User: What are the two sequences?

Reply: The target is the regulatory protein MarR from Phocaeicola salanitronis: MEKRIKNSAKKDPVDSIPNIDTSWKNSLGFQLGKALWALSATLNATLKENGIDLPTSQYIVMRFLYGQDGISQNRIATLLYKDAAAIKRSIDNLEKKGLVERRAVSRCKNNIYLTEKGRELMPEVIAVANKVFDMTTELPEDMCRIGNLYLESIYNKFQKEKSAKEKK

The starting design is a 79-residue minibinder: MEELRRFMRKLRSIKSREGRKELLESDEAEDFFVRALSSIEALEELASADPDGEDAEALAEANEEMADFLEIMDEVFNQ

Predicted starting complex, target first:
Amino acid sequence: MEKRIKNSAKKDPVDSIPNIDTSWKNSLGFQLGKALWALSATLNATLKENGIDLPTSQYIVMRFLYGQDGISQNRIATLLYKDAAAIKRSIDNLEKKGLVERRAVSRCKNNIYLTEKGRELMPEVIAVANKVFDMTTELPEDMCRIGNLYLESIYNKFQKEKSAKEKK
Amino acid sequence: MEELRRFMRKLRSIKSREGRKELLESDEAEDFFVRALSSIEALEELASADPDGEDAEALAEANEEMADFLEIMDEVFNQ
């Protein structure tokens, strides 16, 4: 139906609606992309400064497995809203670093586990990452809470839409 | 990387604030932003295989181009 209240992005017919800026630079997509890029770039630099060789994509996978390992690559891809090839590359790179391992469940199915090295590394990784994330909590507490609820609602909406399409 | 460099050369060559504003509001600028994000994400994985390789150099360049793009955006629209 509509991507926004007014899906026609052109400005010409809206002279009677002052102060509405429909340009791409004010879109939710741009704001989210910009914020994510800044956060990811800062996280990557901070981890590297502390001698931790984990790009953001690998950090995210490790962080998730630290909470719950023993799941399949496809499950990880679903939960992280990433395509299977991207997750496979991250897992392959993490396995080369000795931080995760694949354990066979069946001939065509592996579950992913943290190694002892990976599990022992994660408290330091999390402590370093929290220095970056703490920078995002300098706003009033209720603003941060409402913002997080909004982001959660966006994710839940698209997960629900994706599930509905897959039932067809 | 060549499309990212080409766009940024075009943007930097425009000296007037009004000319930069026109380009930055265009679909071409949106396309640059989307492609840059996509490239950075892909390069992060590729560069991790060889920190001294071509992909690591491309990643550093893509991050610099994104930083410059966003700085110019801020200068044009928030100043």

User: Where does it sit?

Reply: Mainly its third and fourth helices meet the target, covering a largely nonpolar patch around Trp24, Phe30 and Trp37 and a polar one around Ser57, Gln58 and Asn93. All structures here, and all gains or losses in binding, are computational estimates rather than measurements. Each mutant carries edits to the binder and is compared with the template, the best design so far.

User: If I introduce Phe33Met, does predicted binding go down?

Reply: Yes, sharply, and no reliable pose emerges. The binder's Phe33 lies against the target's Trp24, Phe30, Gly33 and Lys34. Flexible methionine probably cannot replace a broad, flat ring there.

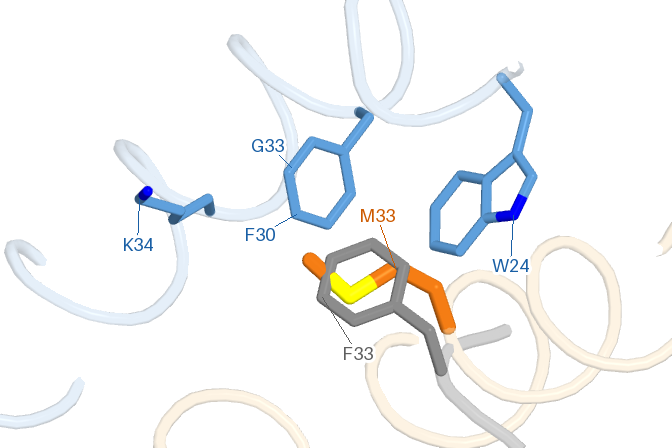
Phe33Met beside the target's Trp24, Phe30, Gly33 and Lys34, with the old side chain gray, the new one orange and target residues blue. Only one of the repeated predictions is pictured each time, with dashes for its possible hydrogen bonds; the text goes by what most predictions agree on, which may be fewer bonds.

User: Tell me whether Glu41Ile with Glu44Asp and Leu70Arg gains or loses affinity.

Reply: It loses much of its predicted affinity, and its placement becomes uncertain. In the template, Glu41 forms a salt bridge with the target's Lys82, Glu44 hydrogen-bonds to its Asn44, and Leu70 rests on its Phe30, Lys34 and Trp37. Arginine beside that lysine looks unfavorable, but the edits cannot be separated.

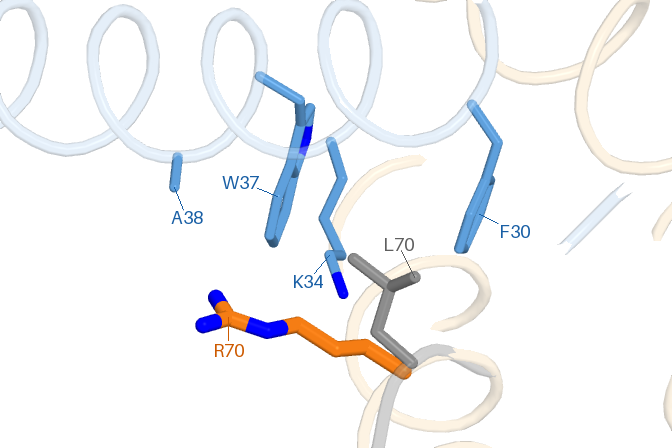
Leu70Arg laid onto the template's pose, with the target's Phe30, Lys34 and Trp37.

User: Summarise the consequence of Glu30Val with Phe33Val.

Reply: Greatly reduced binding is predicted, with no dependable pose. Both original residues touch the target's Trp24. Valine is probably too short to cover the ring's footprint at position 33, though the other edit may contribute.

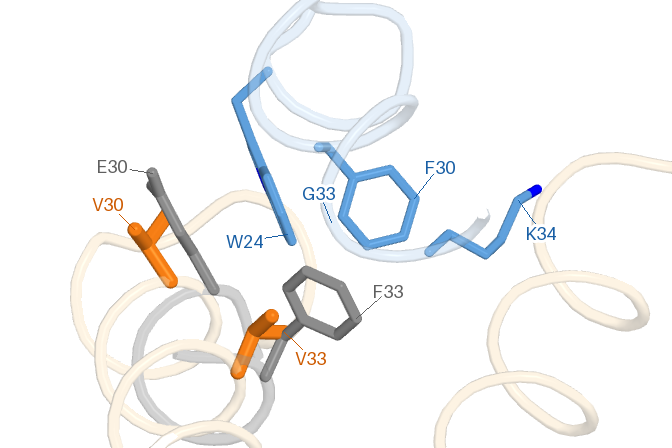
Phe33Val and Glu30Val near the target's Trp24, Phe30, Gly33 and Lys34.

User: Does Glu30Leu with Phe77Gln tend to improve or spoil binding?

Reply: It spoils it in the model. Leu30 still meets the target's Trp24, but Gln77 only grazes the target's Lys25, where phenylalanine packed. That lost nonpolar cover may be part of the cost.

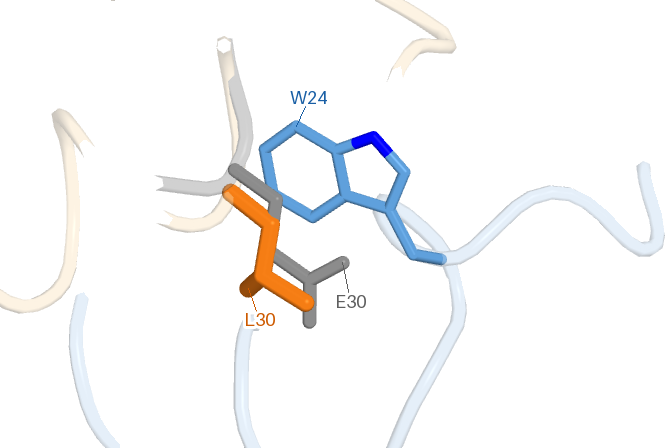
Glu30Leu beside the target's Trp24.

User: Is Ala67Leu with Phe69Leu going to bind worse?

Reply: Yes, far worse by prediction, without a trustworthy pose. Ala67 sits against the target's Trp37 and Phe69 against its Trp24. Leucine might crowd the first tryptophan, cover the second poorly, or both.

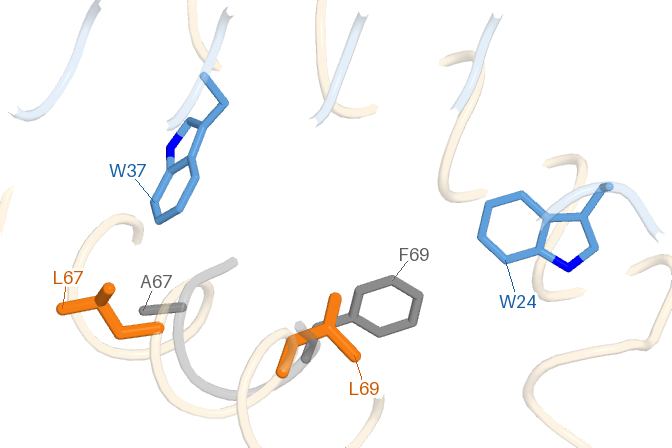
Ala67Leu and Phe69Leu laid onto the template's pose, with the target's Trp24 and Trp37.

User: If I introduce Leu24Met, Phe69Lys and Leu70Ile, does binding drop?

Reply: Yes, it is predicted to drop steeply, and no pose is convincing. Leu24 hydrogen-bonds to the target's Trp24 through backbone, which methionine could also do. Likelier causes are a charge replacing Phe69's ring and altered branching at position 70, against the target's Phe30 and Trp37.

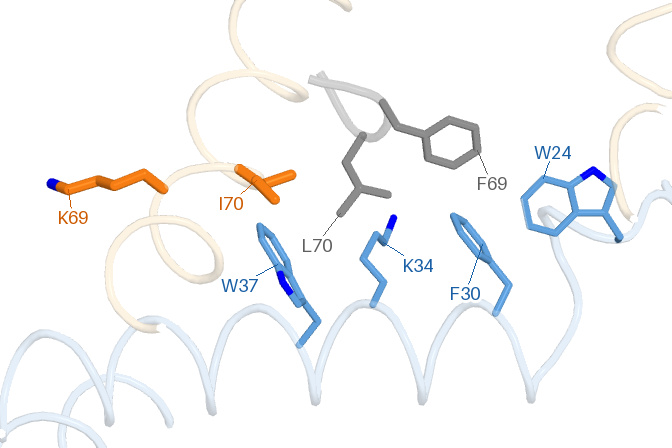
Leu70Ile and Phe69Lys laid onto the template's pose, with the target's Trp24, Phe30, Lys34 and Trp37.

User: Does Ser48Asp gain or lose affinity?

Reply: It gains predicted affinity and becomes the template. Serine touches the target's Pro55 and hydrogen-bonds to its Gln58 and Asn93. Aspartate keeps the first two contacts and adds a salt bridge to the target's Lys97, apparently outweighing repulsion from its nearby Asp53. The binder's Glu44 also picks up target contacts at Pro55 and the backbone of Thr56 and Ser57.

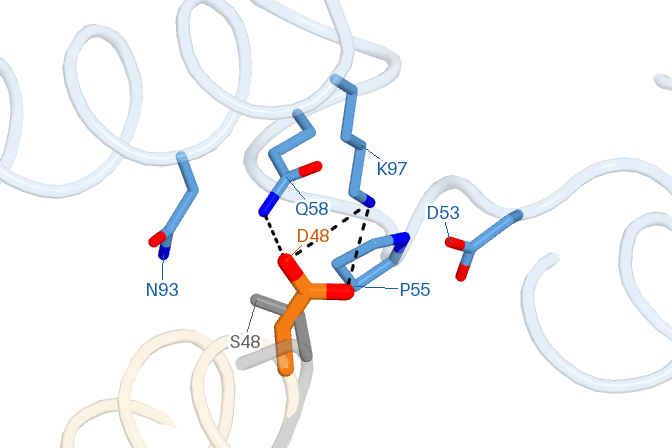
Ser48Asp among the target's Asp53, Pro55, Gln58, Asn93 and Lys97.

User: What is the consequence of Glu30Phe?

Reply: Reduced binding, as computed. Phenylalanine still packs against the target's Trp24 but cannot make the hydrogen bond to its Asn7 that glutamate forms in this template. The binder's Phe33 also loses the target's Lys34. An extra ring apparently does not repay those losses.

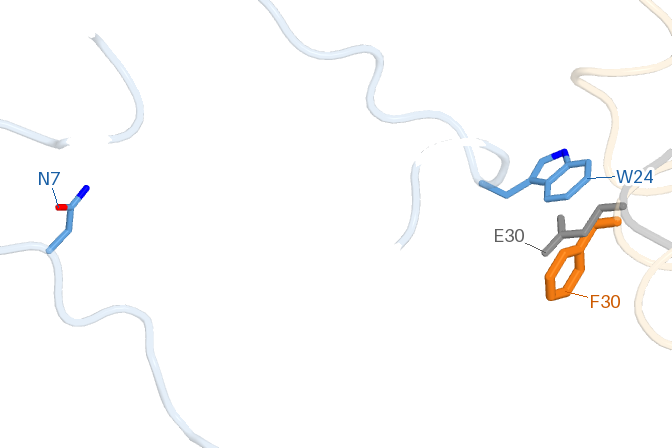
Glu30Phe with the target's Asn7 and Trp24.

User: Does Glu30Arg with Asp48Asn improve or spoil binding?

Reply: It is expected to spoil it badly. Arg30 keeps the target's Trp24 but loses its Asn7. Neutral Asn48 retains only the target's Pro55, giving up the Gln58 hydrogen bond and Lys97 salt bridge. That fits a role for negative charge at position 48, though both edits remove an acid.

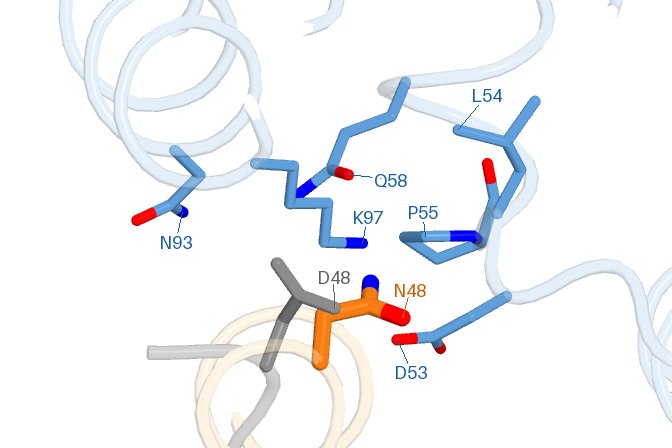
Asp48Asn near the target's Asp53, Pro55, Gln58, Asn93 and Lys97.

User: Will Glu45Asp with Glu64Arg and Glu65Met bind worse?

Reply: No, it is predicted to bind better, and all three edits enter the template. Asp45 keeps glutamate's hydrogen bonds to the target's Ser57, Gln58, Ser90 and Asn93, losing only some packing on Gln58. Positions 64 and 65 make no lasting target contact before or after, so the contacts do not explain the gain.

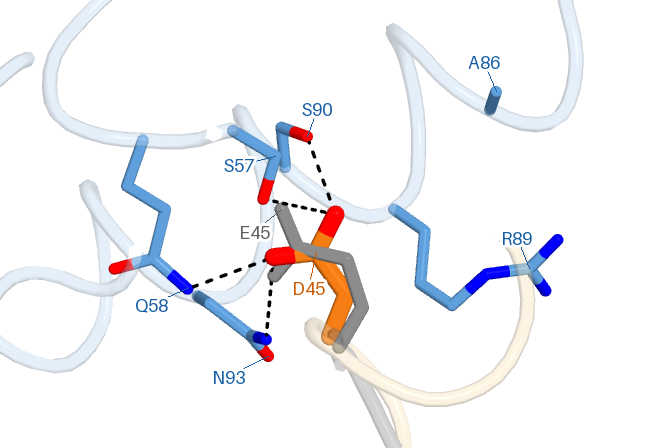
Glu45Asp among the target's Ser57, Gln58, Arg89, Ser90 and Asn93.

User: If I introduce Glu25Ile, Glu44Gln and Met73Val, does binding go down?

Reply: Yes, the computed fall is large. Met73 spans the target's Trp24, Lys25 and Phe30, whereas valine only brushes Lys25. Gln44 keeps its hydrogen bonds to the target's Ser57 but leaves its Pro55 and Thr56. Position 25 is marginal either way, so the other two edits are likelier causes.

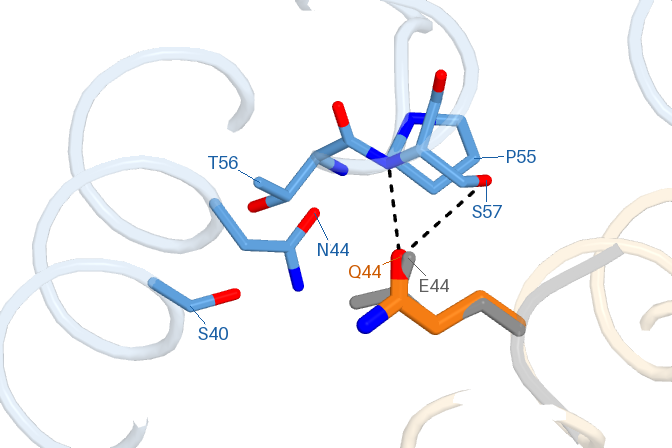
Glu44Gln near the target's Asn44, Pro55, Thr56 and Ser57.

User: Tell me whether Glu25Met with Glu30Lys and Leu70Met gains or loses affinity.

Reply: It loses predicted affinity. Met25 finds the target's Ser23 and Lys30 stays on its Trp24, but Met70 loses the target's Trp37, and the binder's Met73 slips off Trp24. Thinner packing on both tryptophans is a plausible reason.

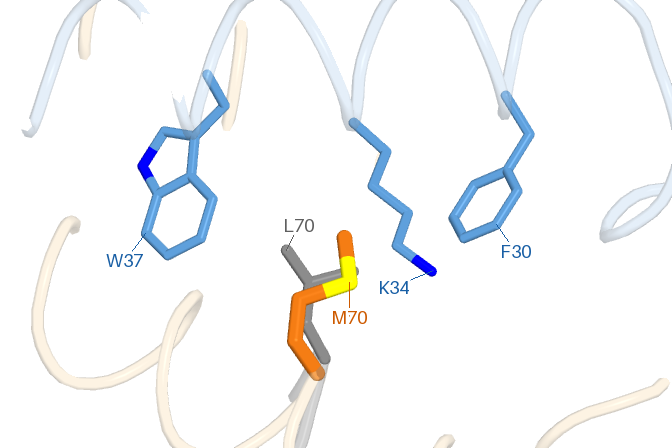
Leu70Met with the target's Phe30, Lys34 and Trp37.

User: Summarise the effect of Leu24Ile, Glu44Ile and Phe77Gln.

Reply: Weaker binding is expected. Ile24 preserves the backbone hydrogen bond to the target's Trp24, and here Gln77 does pack against its Lys25. The clearest loss is at Ile44, which touches the target's Pro55 but has no polar tip to bond with its Ser57.

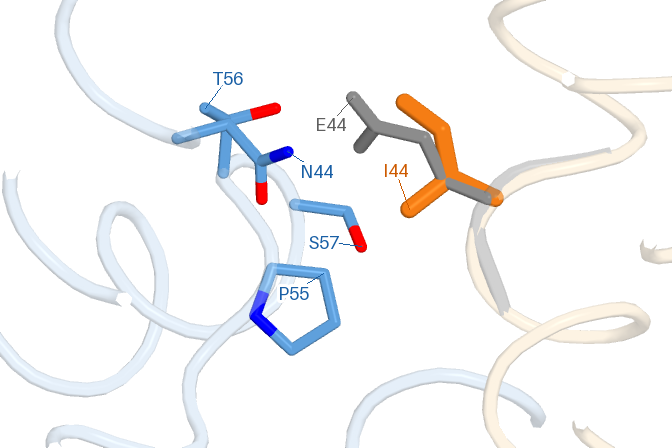
Glu44Ile near the target's Asn44, Pro55, Thr56 and Ser57.

User: Does Val34Phe with Leu59Trp help or hurt?

Reply: It helps predicted binding, and both edits join the template. Neither original residue holds a steady target contact. Phe34 now reaches the target's Gly29 and Phe30, while Trp59 skims its Asn44. The binder's Glu44 and Asp45 also gain hydrogen bonds, to the target's Asn44 and Ser90 backbone respectively. Wider nonpolar coverage probably helps, though neither edit is tested alone.

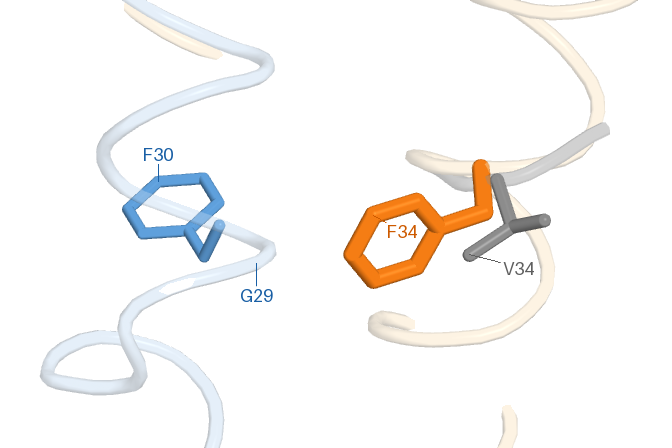
Val34Phe beside the target's Gly29 and Phe30.

User: Is Glu30Gln with Glu41Gly and Ala67Thr going to bind worse?

Reply: Yes, according to the prediction. Gln30 still meets the target's Trp24, Gly41 gives up a faint contact with its Leu36, and Thr67 scarcely touches its Trp37, where alanine packed. Glycine may also destabilize the binder's third helix.

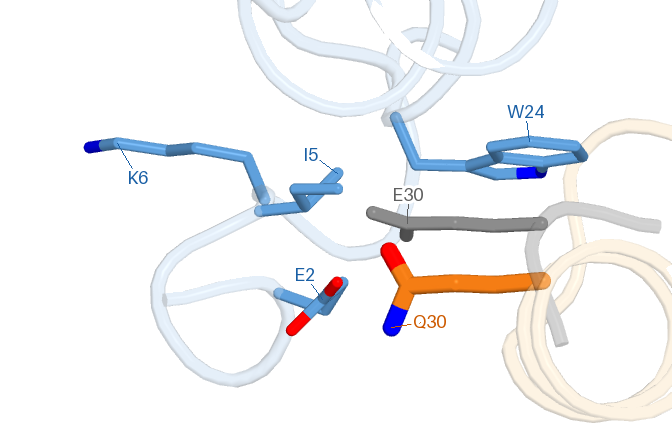
Glu30Gln near the target's Glu2, Ile5, Lys6 and Trp24.

User: If I introduce Glu41Tyr, Glu44Gln and Met66Lys, does binding fall?

Reply: Yes, predicted binding falls heavily, and the pose is unresolved. In the template, Glu41 grazes the target's Leu36, Glu44 bonds to its Asn44 and Ser57, and Met66 lies on its Trp37. Neutralizing position 44 or putting a charge at 66 could each be costly.

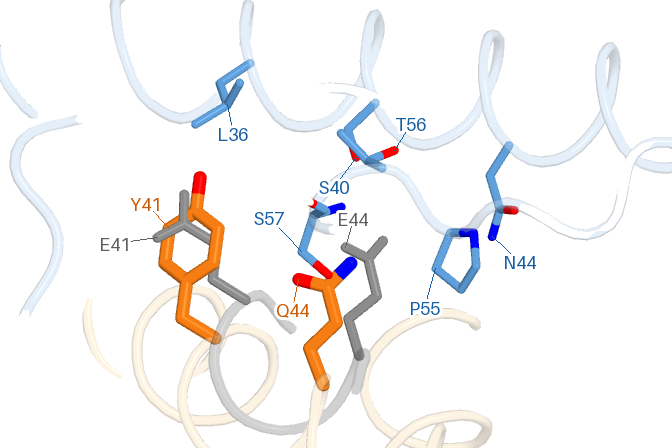
Glu44Gln and Glu41Tyr near the target's Leu36, Ser40, Asn44, Pro55 and Ser57.

User: Does Glu41Tyr with Asp48Ser and Ala56Gly gain or lose affinity?

Reply: It loses affinity in the model. Tyr41 packs against the target's Leu36, so tyrosine there can coexist with a pose. Ser48 hydrogen-bonds to the target's Gln58 and Lys97 but forfeits the salt bridge and its contacts with Pro55 and Asn93, consistent with the earlier preference for aspartate. Position 56 stays clear of the target, though glycine may loosen its helix.

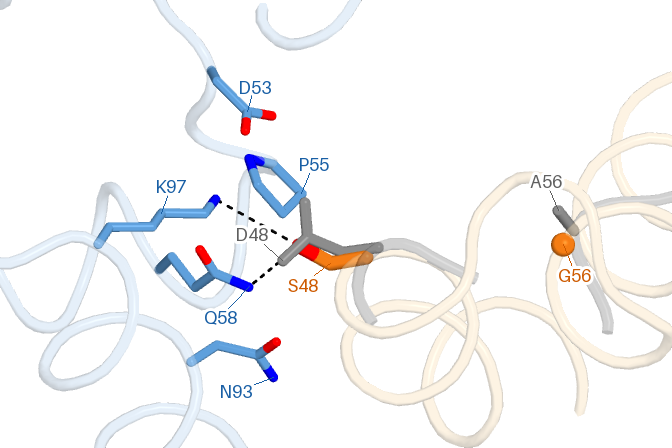
Asp48Ser and Ala56Gly, with the target's Asp53, Pro55, Gln58, Asn93 and Lys97.

User: Which design is best overall?

Reply: The one carrying Val34Phe, Glu45Asp, Ser48Asp, Leu59Trp, Glu64Arg and Glu65Met. It is predicted to bind far better than the start, with a confidently modelled interface: MEELRRFMRKLRSIKSREGRKELLESDEAEDFFFRALSSIEALEDLADADPDGEDAEAWAEANRMMADFLEIMDEVFNQ

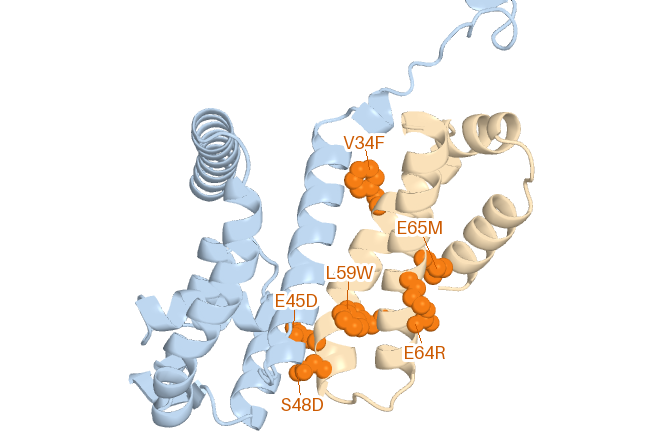
The final complex, with the target pale blue, the binder pale orange and side chains that differ from the start as orange spheres.

User: What does this target want from a binder?

Reply: The predictions favor close nonpolar packing around the target's Trp24, Phe30 and Trp37. On the binder, that means phenylalanine at 33 and probably at 34, 69 and 77, leucine at 37 and 70, methionine at 66 and 73, and small alanine at 67.

At the polar patch they favor short or medium-length acids: binder Glu44 toward the target's Asn44 and Ser57, Asp45 among its Ser57, Gln58 and Ser90, and Asp48 paired with its Lys97. Glutamate also appears preferable at binder position 30, where every mutant replacing it fares worse.

They disfavor shrinking the nonpolar side chains, placing charges among them, enlarging position 67 and neutralizing those acids. Only the preferences at 30, 33 and 48 rest on single edits, so the others are more tentative.